An arginine stands at the rim of this site on the bacterial ribonuclease VapC, beside a hydrophobic patch with a cluster of glutamates on its far side. The structures and binding outcomes here are all computed predictions, not measurements.

The target sequence is: MIIDTSALIAVLTGEEGSEALVEAIVAERGGIPAPAMVEFVRVASNQRFGLRAEAEDMLAKFERRGCATLAFTHDHARIANEAEPLYGSGNGNGGPLNLLDLMVYAVARERGEPLLCTGKDFAVTDIALHKASRPW

The starting design, a 78-residue minibinder, is: MWLLLDLLEIQVTELFPPREARWLKRVIRRARRRGRRMSHRRALEEFLADLERVRRDVGPRDGARVRHMQRTVELVMA

Predicted starting complex, target first:
């Protein structure tokens, strides 16, 4: 199971539907791609949320409790570059995946593992979504 | 159990007013103590009972958030 930034934010904020995300993480632990860790702290630090300390604490607890931290490699860069014209939002492609989403996609694609996420953006891709993922 | 309680404590800090947050943190701390002395399932059953007491004594908005926590625990126990 690969954990996207969207799932991390939903857990951090305790939003409705986060119950299934917490259960999946507790049961499976999963792996967090390094790009998702960077995005998570930046989004949580946004003036709208103001939750940097809580986000950093959450990542530390994940590591302590056995959630993996996953490197972003050369092979992942190749996969992300190949996916960009198919799913990317940049360069007028009109897809739903920003740059960091493409990096998370690449890690999930390379490992052949389902993605734990929220929202609709990854649903259009060829990767499997974890059953606890929610399009809302 | 331990990751579950860690995540719920982070959520409690975010979601609840200070008084209710302090009460819920005491309840979580009790669940951690029980988890060192008994089975995790029994500790979580007692945690659910303690959460029900909080849910009944707080206002409707905070009570709904406590019910959300109870659903999370119930999913993990299933």
């Amino acid at each position: 199971m690969i954990i996207d930034t969207s799932a991390l934010i939903a857990v951090l904020t305790g939003e409705e539907g986060s119950e299934a995300l917490v259960e999946a993480i507790v049961a499976e632990r999963g792996g967090i791609p390094a790009p998702a860790m960077v995005e998570f702290v930046r989004v949580a630090s946004n003036q709208r949320f103001g939750l940097r300390a809580e986000a950093e604490d959450m990542l530390a607890k994940f590591e302590r409790r056995g959630c993996a931290t996953l490197a972003f490699t050369h092979d992942h860069a190749r996969i992300a570059n190949e996916a960009e014209p198919l799913y990317g939002s940049g360069n007028g492609n009109g897809g739903p995946l920003n740059l960091l989403d493409l990096m998370v996609y690449a890690v999930a694609r390379e490992r052949g593992e389902p993605l734990l996420c929220t929202g609709k953006d990854f649903a259009v891709t060829d990767i499997a979504l974890h059953k606890a993922s929610r399009p809302w | 159990m331990w990751l579950l309680l860690d995540l719920l404590e982070i959520q409690v800090t975010e979601l609840f007013p200070p008084r209710e947050a302090r009460w819920l943190k005491r309840v979580i701390r009790r669940a951690r103590r029980r988890g060192r002395r008994m089975s995790h399932r029994r500790a979580l059953e007692e945690f659910l009972a303690d959460l029900e007491r909080v849910r009944r004594d707080v206002g409707p908005r905070d009570g709904a958030r406590v019910r959300h926590m109870q659903r999370t625990v119930e999913l993990v126990m299933a």

That arginine, target Arg65, forms a salt bridge with Asp6 on the binder's first helix. From the same helix, Leu3, Leu7 and Ile10 cover target Val11, Ile25, Val26, Met58 and Phe62, while the fourth helix lies along target Glu19 and Glu23. Each variant is made from and compared with the best design so far, the template.

Relative to the starting template, A49E makes the predicted interaction neither stronger nor weaker. Position 49 is on the binder's third helix, where neither alanine nor glutamate keeps any contact with the target. Ala49 stays.

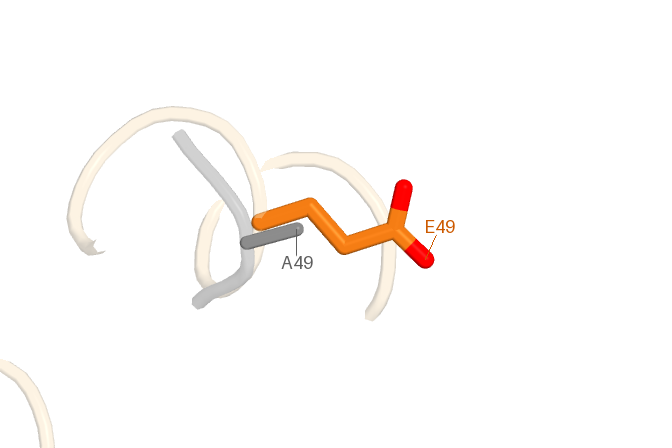
A49E has no target residue near enough to draw; close-ups show the old side chain in gray, the new in orange and target residues in blue. The close-ups each come from a single predicted structure, whose polar contacts are dashed; the text goes by what most predictions agree on, which may be fewer bonds.

Per the model, L4F probably impairs recognition severely. Leu4, on the binder's first helix, only grazes target Val22 and Val26, and phenylalanine rests against both. However, binder Leu3 loses target Val26, and binder Ile10 and Val76 each lose a contact too. The ring may be displacing its neighbours, and Leu4 stays.

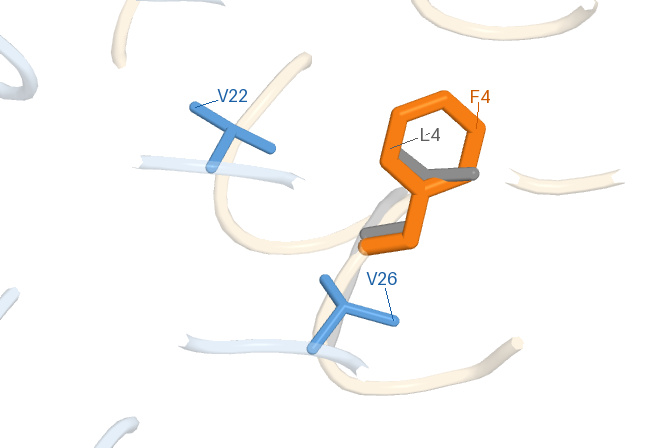
L4F is shown with target Val22 and Val26.

What D6K does, basically, is sharply reduce predicted binding. Binder Asp6 lies against target Lys61 and pairs with Arg65. The lysine variant cannot be placed reliably on the target, so its contacts are unknown, but a positive charge facing two others would plausibly be repelled. Asp6 is kept.

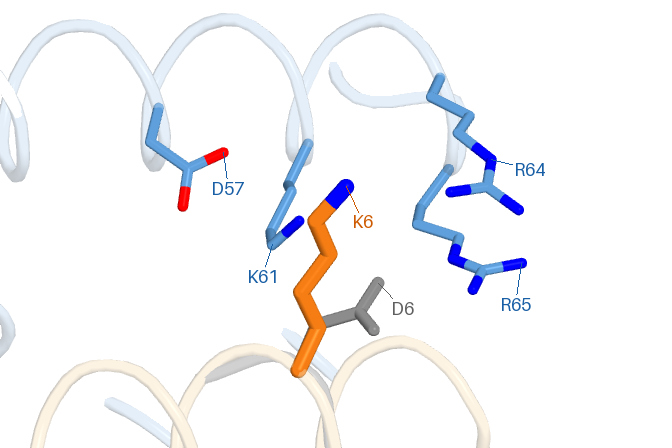
D6K is laid onto the template's pose, beside target Asp57, Lys61, Arg64 and Arg65.

Compared with the template, R71H leaves the modelled interaction about as strong. On the binder's fourth helix, Arg71 forms a salt bridge with target Glu19, whereas histidine simply leans on it. That bridge seems dispensable, but with nothing gained, the template stands.

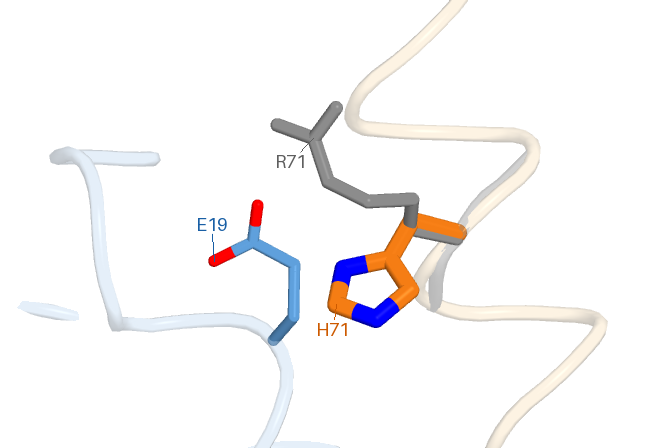
R71H is shown with target Glu19.

The model suggests that L15Y impairs recognition. Leu15, on the binder's first helix, skims the target loop at Thr13 and Gly14. Tyrosine settles against Thr13 and hydrogen bonds to its backbone, so the contacts do not explain the decline. Leucine remains.

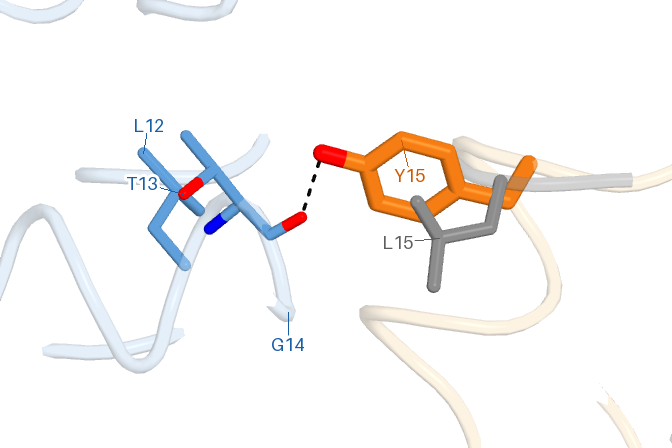
L15Y appears beside target Leu12, Thr13 and Gly14.

The effect of L7F is a large drop in predicted binding. Binder Leu7 sits on target Val11, Met58 and Phe62; phenylalanine keeps these and adds Val22, Ile25 and Val26. Meanwhile, target Gly14 exchanges its contact with binder Gln11 for one with binder His68. I suspect the ring is too bulky to let the helix seat as before. Leu7 stays.

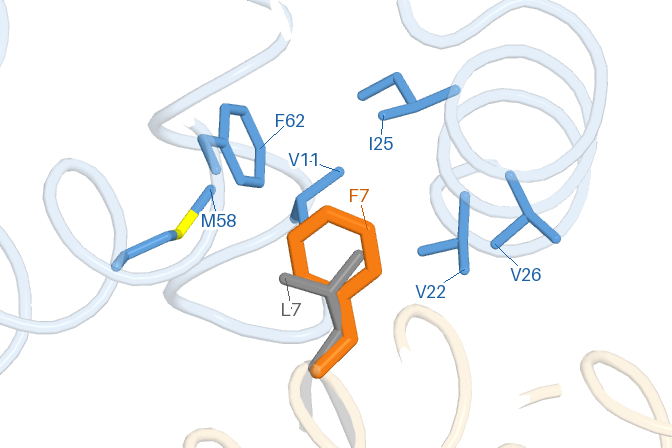
L7F is shown among target Val11, Val22, Ile25, Val26, Met58 and Phe62.

Relative to the template, H68R makes the predicted interaction stronger. His68, on the binder's fourth helix, hydrogen bonds to target Glu19 and the backbone of Glu15. Arginine gives up those bonds and lies along Glu16 and Glu19. A long, positive side chain presumably suits this acidic stretch, and the variant becomes the template.

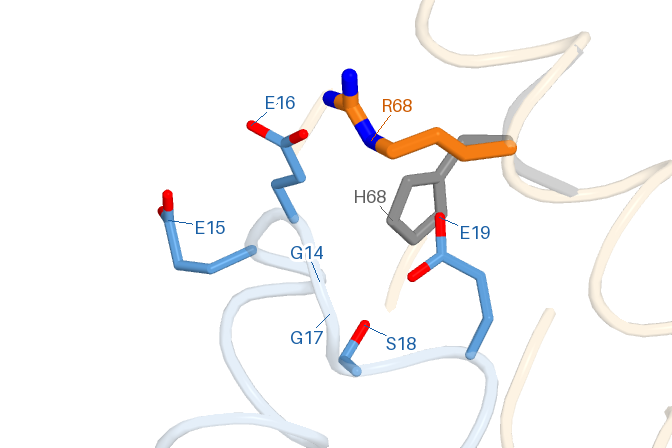
H68R is shown with the target stretch from Gly14 to Glu19.

Per the model, D6Q probably does serious harm to recognition. Glutamine still touches target Lys61, but a neutral hydrogen bond replaces the salt bridge to Arg65, and binder Leu3 and Ile10 lose target Ile25 and Lys61, respectively. Together with D6K, this argues that the negative charge itself matters. Asp6 is retained.

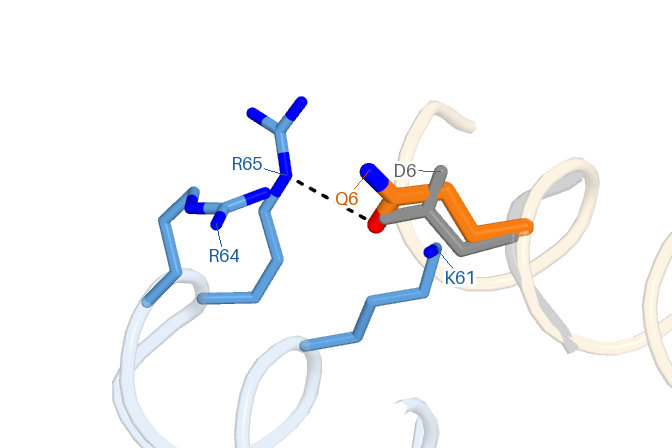
D6Q appears with target Lys61, Arg64 and Arg65.

What M38Q does is leave predicted binding about as it was. Neither side chain engages the target from this binder loop. Elsewhere, binder Arg68 picks up a salt bridge to target Glu19 without evident benefit, and the change is dropped.

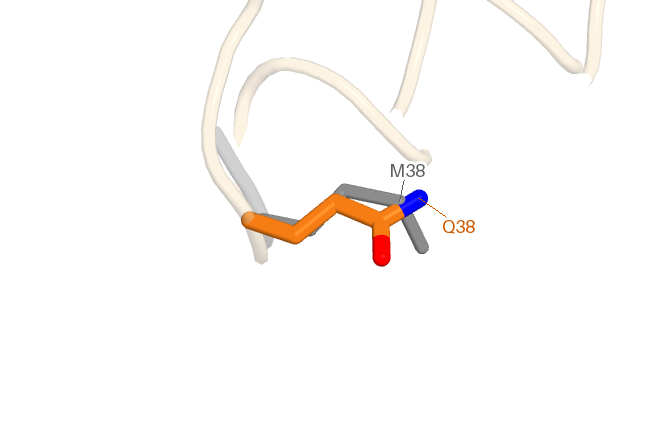
M38Q is shown with no target residue close enough to draw.

Against the template, R68K and T72Y together make the modelled interaction far weaker. Binder Lys68 leaves target Glu16 and hydrogen bonds to the backbone of Gly14 and Glu15. A turn along the helix, binder Tyr72 trades threonine's contact with target Val22 for a hydrogen bond to Ser18. Binder Gln11 and Val76 also lose contacts. The pairing hides which change is responsible, and neither is kept.

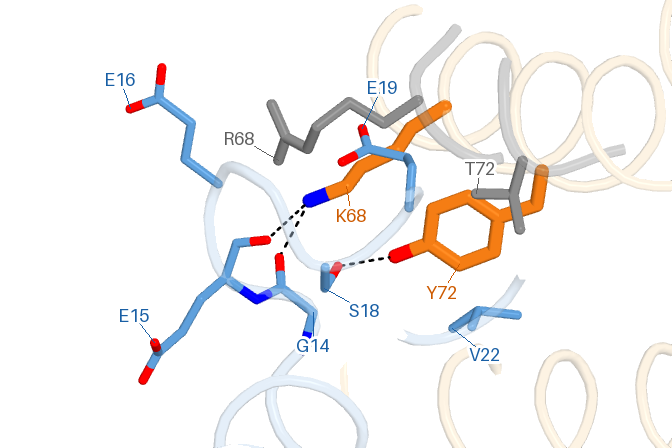
R68K and T72Y are shown with target Gly14, Glu15, Glu16, Ser18, Glu19 and Val22.

According to the model, L3F with E14V probably enhances recognition greatly. Binder Phe3 keeps leucine's contacts with target Ile25, Val26, Arg29, Phe62 and Arg65, and reaches Cys67 as well. Further along the first helix, Glu14 touches target Leu51 but sits near the like charge of Glu54, whereas valine nestles against both. Binder Arg68 gains a salt bridge to target Glu19, although binder Trp2 and Leu7 shed contacts. A better-filled pocket, relief of repulsion or both could account for the gain. Both changes enter the template.

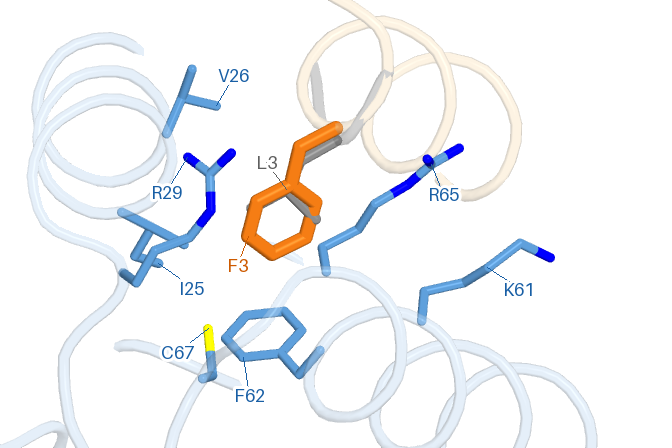
L3F is shown among target Ile25, Val26, Arg29, Phe62, Arg65 and Cys67.

What F3Y and V76I do together is cut predicted binding steeply. Binder Tyr3 loses target Cys67, while Ile76, on the binder's fourth helix, keeps target Glu23 and adds Val26. A hydroxyl may be unwelcome in the largely nonpolar pocket, but the larger isoleucine could also be at fault. The template is unchanged.

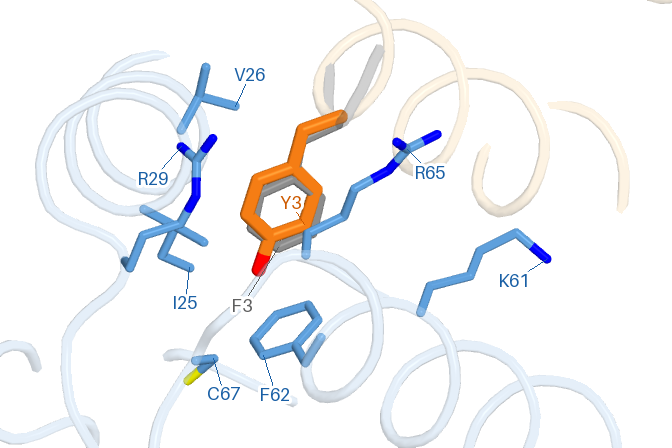
F3Y appears among target Ile25, Val26, Arg29, Phe62, Arg65 and Cys67.

Relative to the template, Q11L weakens the computed interaction. Gln11, on the binder's first helix, hydrogen bonds to the backbone of target Val11 and rests on Gly14. Leucine cannot make that bond and only brushes the surface, and binder Arg68 loses its packing against the target glutamates. Glutamine seems to position this part of the interface, and it stays.

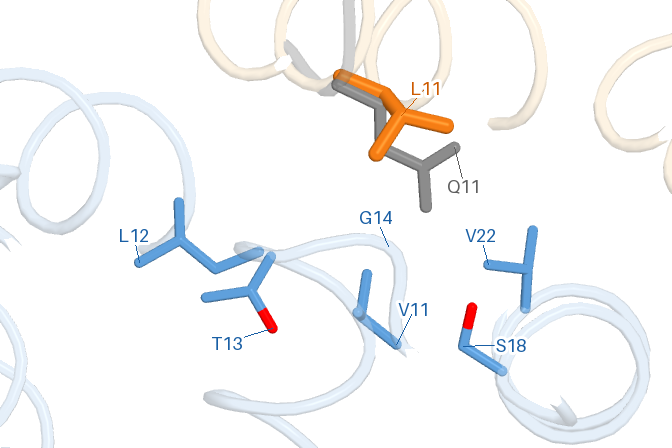
Q11L is shown with target Val11, Leu12, Thr13 and Gly14.

Per the model, F3V probably impairs recognition. Valine still meets target Val26, Arg29 and Arg65 but falls short of Ile25, Phe62 and Cys67. Extra contacts from binder Trp2 and Leu7 apparently cannot compensate. This suggests that reach matters at position 3, and Phe3 is kept.

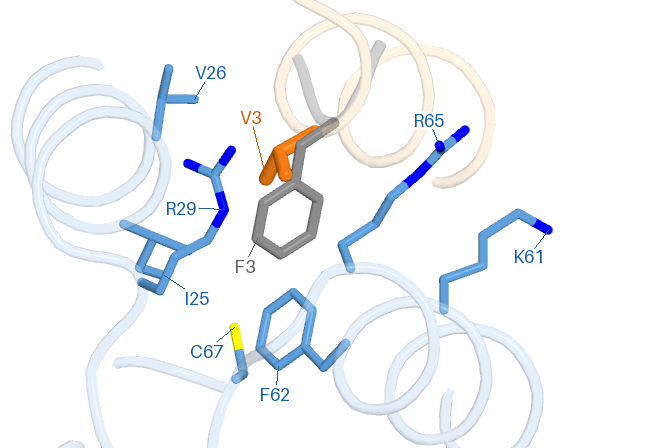
F3V is shown with target Ile25, Val26, Arg29, Phe62, Arg65 and Cys67.

Combining L4F and L7F greatly reduces predicted binding. Binder Phe4, like leucine, merely grazes target Val22 and Val26. Binder Phe7 spreads from target Phe62 onto Val11, Val22, Ile25 and Val26, while binder Phe3 loses its own hold on Phe62. Each change alone does badly on the starting template, and crowding is again a reasonable reading. Both leucines stay.

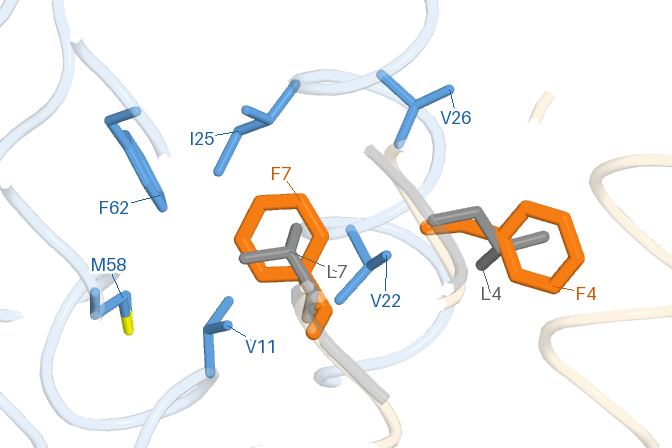
L4F and L7F appear with target Val11, Val22, Ile25, Val26, Met58 and Phe62.

Compared with the template, R68K alone makes the predicted interaction neither stronger nor weaker. Lysine preserves the salt bridge to target Glu19 and the bond to the Gly14 backbone. It exchanges packing on Glu15 and Glu16 for hydrogen bonds to Ser18 and the Glu15 backbone. Either cation seems to serve, which casts suspicion on T72Y in the earlier pair, though the template has changed since. Arg68 remains.

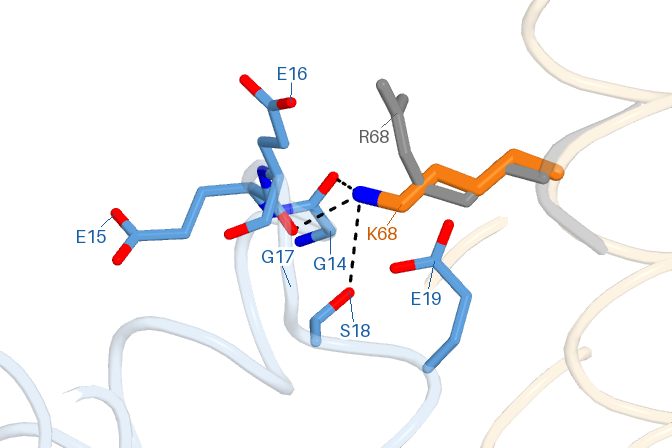
R68K is shown along target residues Gly14 to Glu19.

In the model, Q11H probably makes recognition worse. Histidine reproduces both glutamine's hydrogen bond to the target Val11 backbone and its contact with Gly14, so these contacts leave the loss unexplained. The bond alone is apparently not enough, and Gln11 stays.

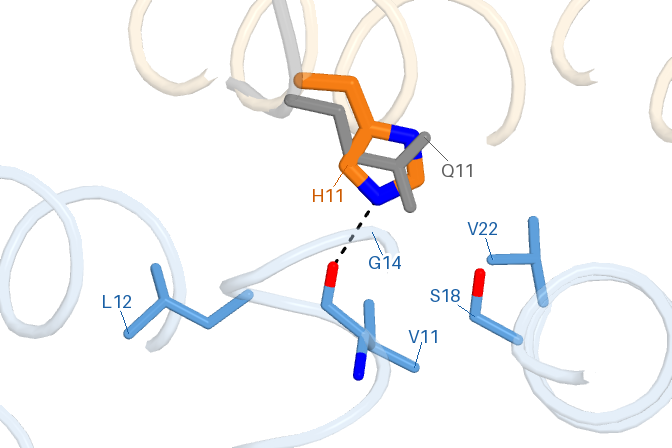
Q11H appears beside target Val11, Leu12, Gly14, Ser18 and Val22.

What R32Y does, basically, is leave expected binding as it was. Arg32, on the binder's second helix, sits near the like charge of target Arg65, which tyrosine hardly reaches. Any repulsion there seems to cost little, and the template stands.

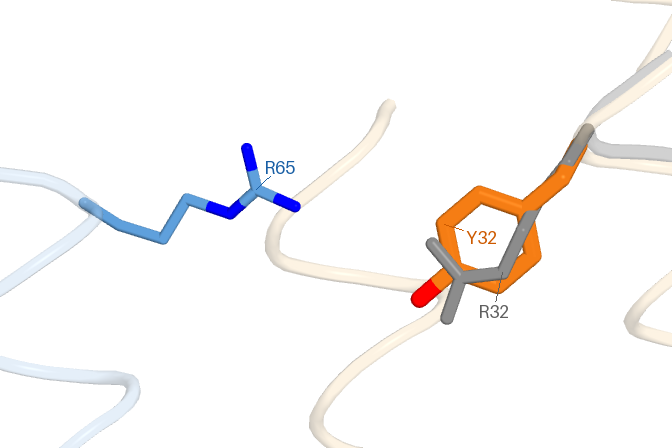
R32Y is shown with target Arg65.

Relative to the template, L15V leaves the predicted interaction about the same. Binder Leu15 skims target Thr13 and Gly14, and valine skims only Thr13. This edge position appears to tolerate a smaller aliphatic residue better than the bulky tyrosine. Leu15 is kept.

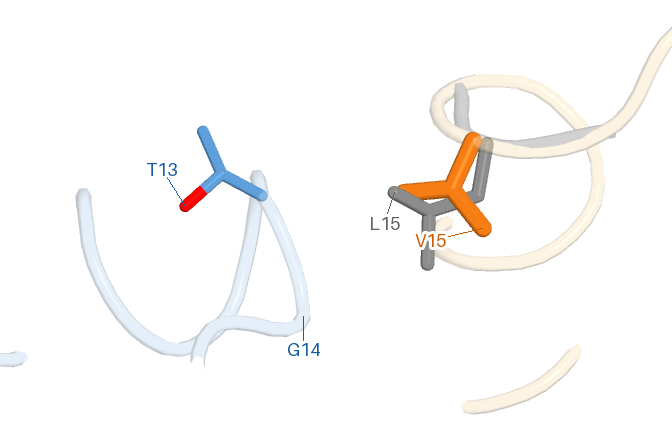
L15V appears beside target Thr13 and Gly14.

The best design overall carries L3F, E14V and H68R, and is predicted to bind far better than the start, with a confidently modelled interface.

Its sequence is: MWFLLDLLEIQVTVLFPPREARWLKRVIRRARRRGRRMSHRRALEEFLADLERVRRDVGPRDGARVRRMQRTVELVMA

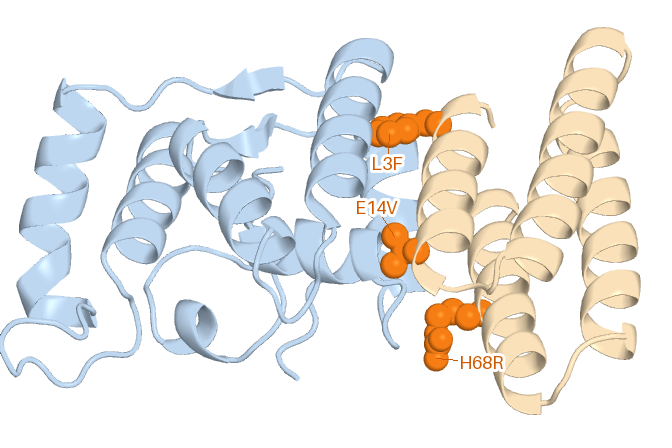
The whole final complex shows the target in pale blue and the binder in pale orange, with the side chains from L3F, E14V and H68R as orange spheres.

For this target, the predictions favor a closely fitted hydrophobic centre flanked by complementary charges. On the binder's first helix, that means phenylalanine at position 3, reaching target Phe62 and Cys67, and aspartate at 6, paired with target Arg65. Leucine is preferred to phenylalanine at 4 and 7, and glutamine to leucine or histidine at 11, against the backbone of target Val11. Valine at 14 appears to suit target Leu51 and Glu54, though its contribution is never separated from that of Phe3. On the fourth helix, position 68 does well with arginine or lysine facing target Glu19, while the salt bridge from position 71 seems optional.

The predictions disfavor a neutral or positive replacement for binder Asp6, a short side chain at 3, and aromatic bulk at 4, 7 or 15, even where it adds contacts. Tyrosine at 72 is probably also best avoided, and tyrosine at 3 is suspect, though each is seen only alongside another change.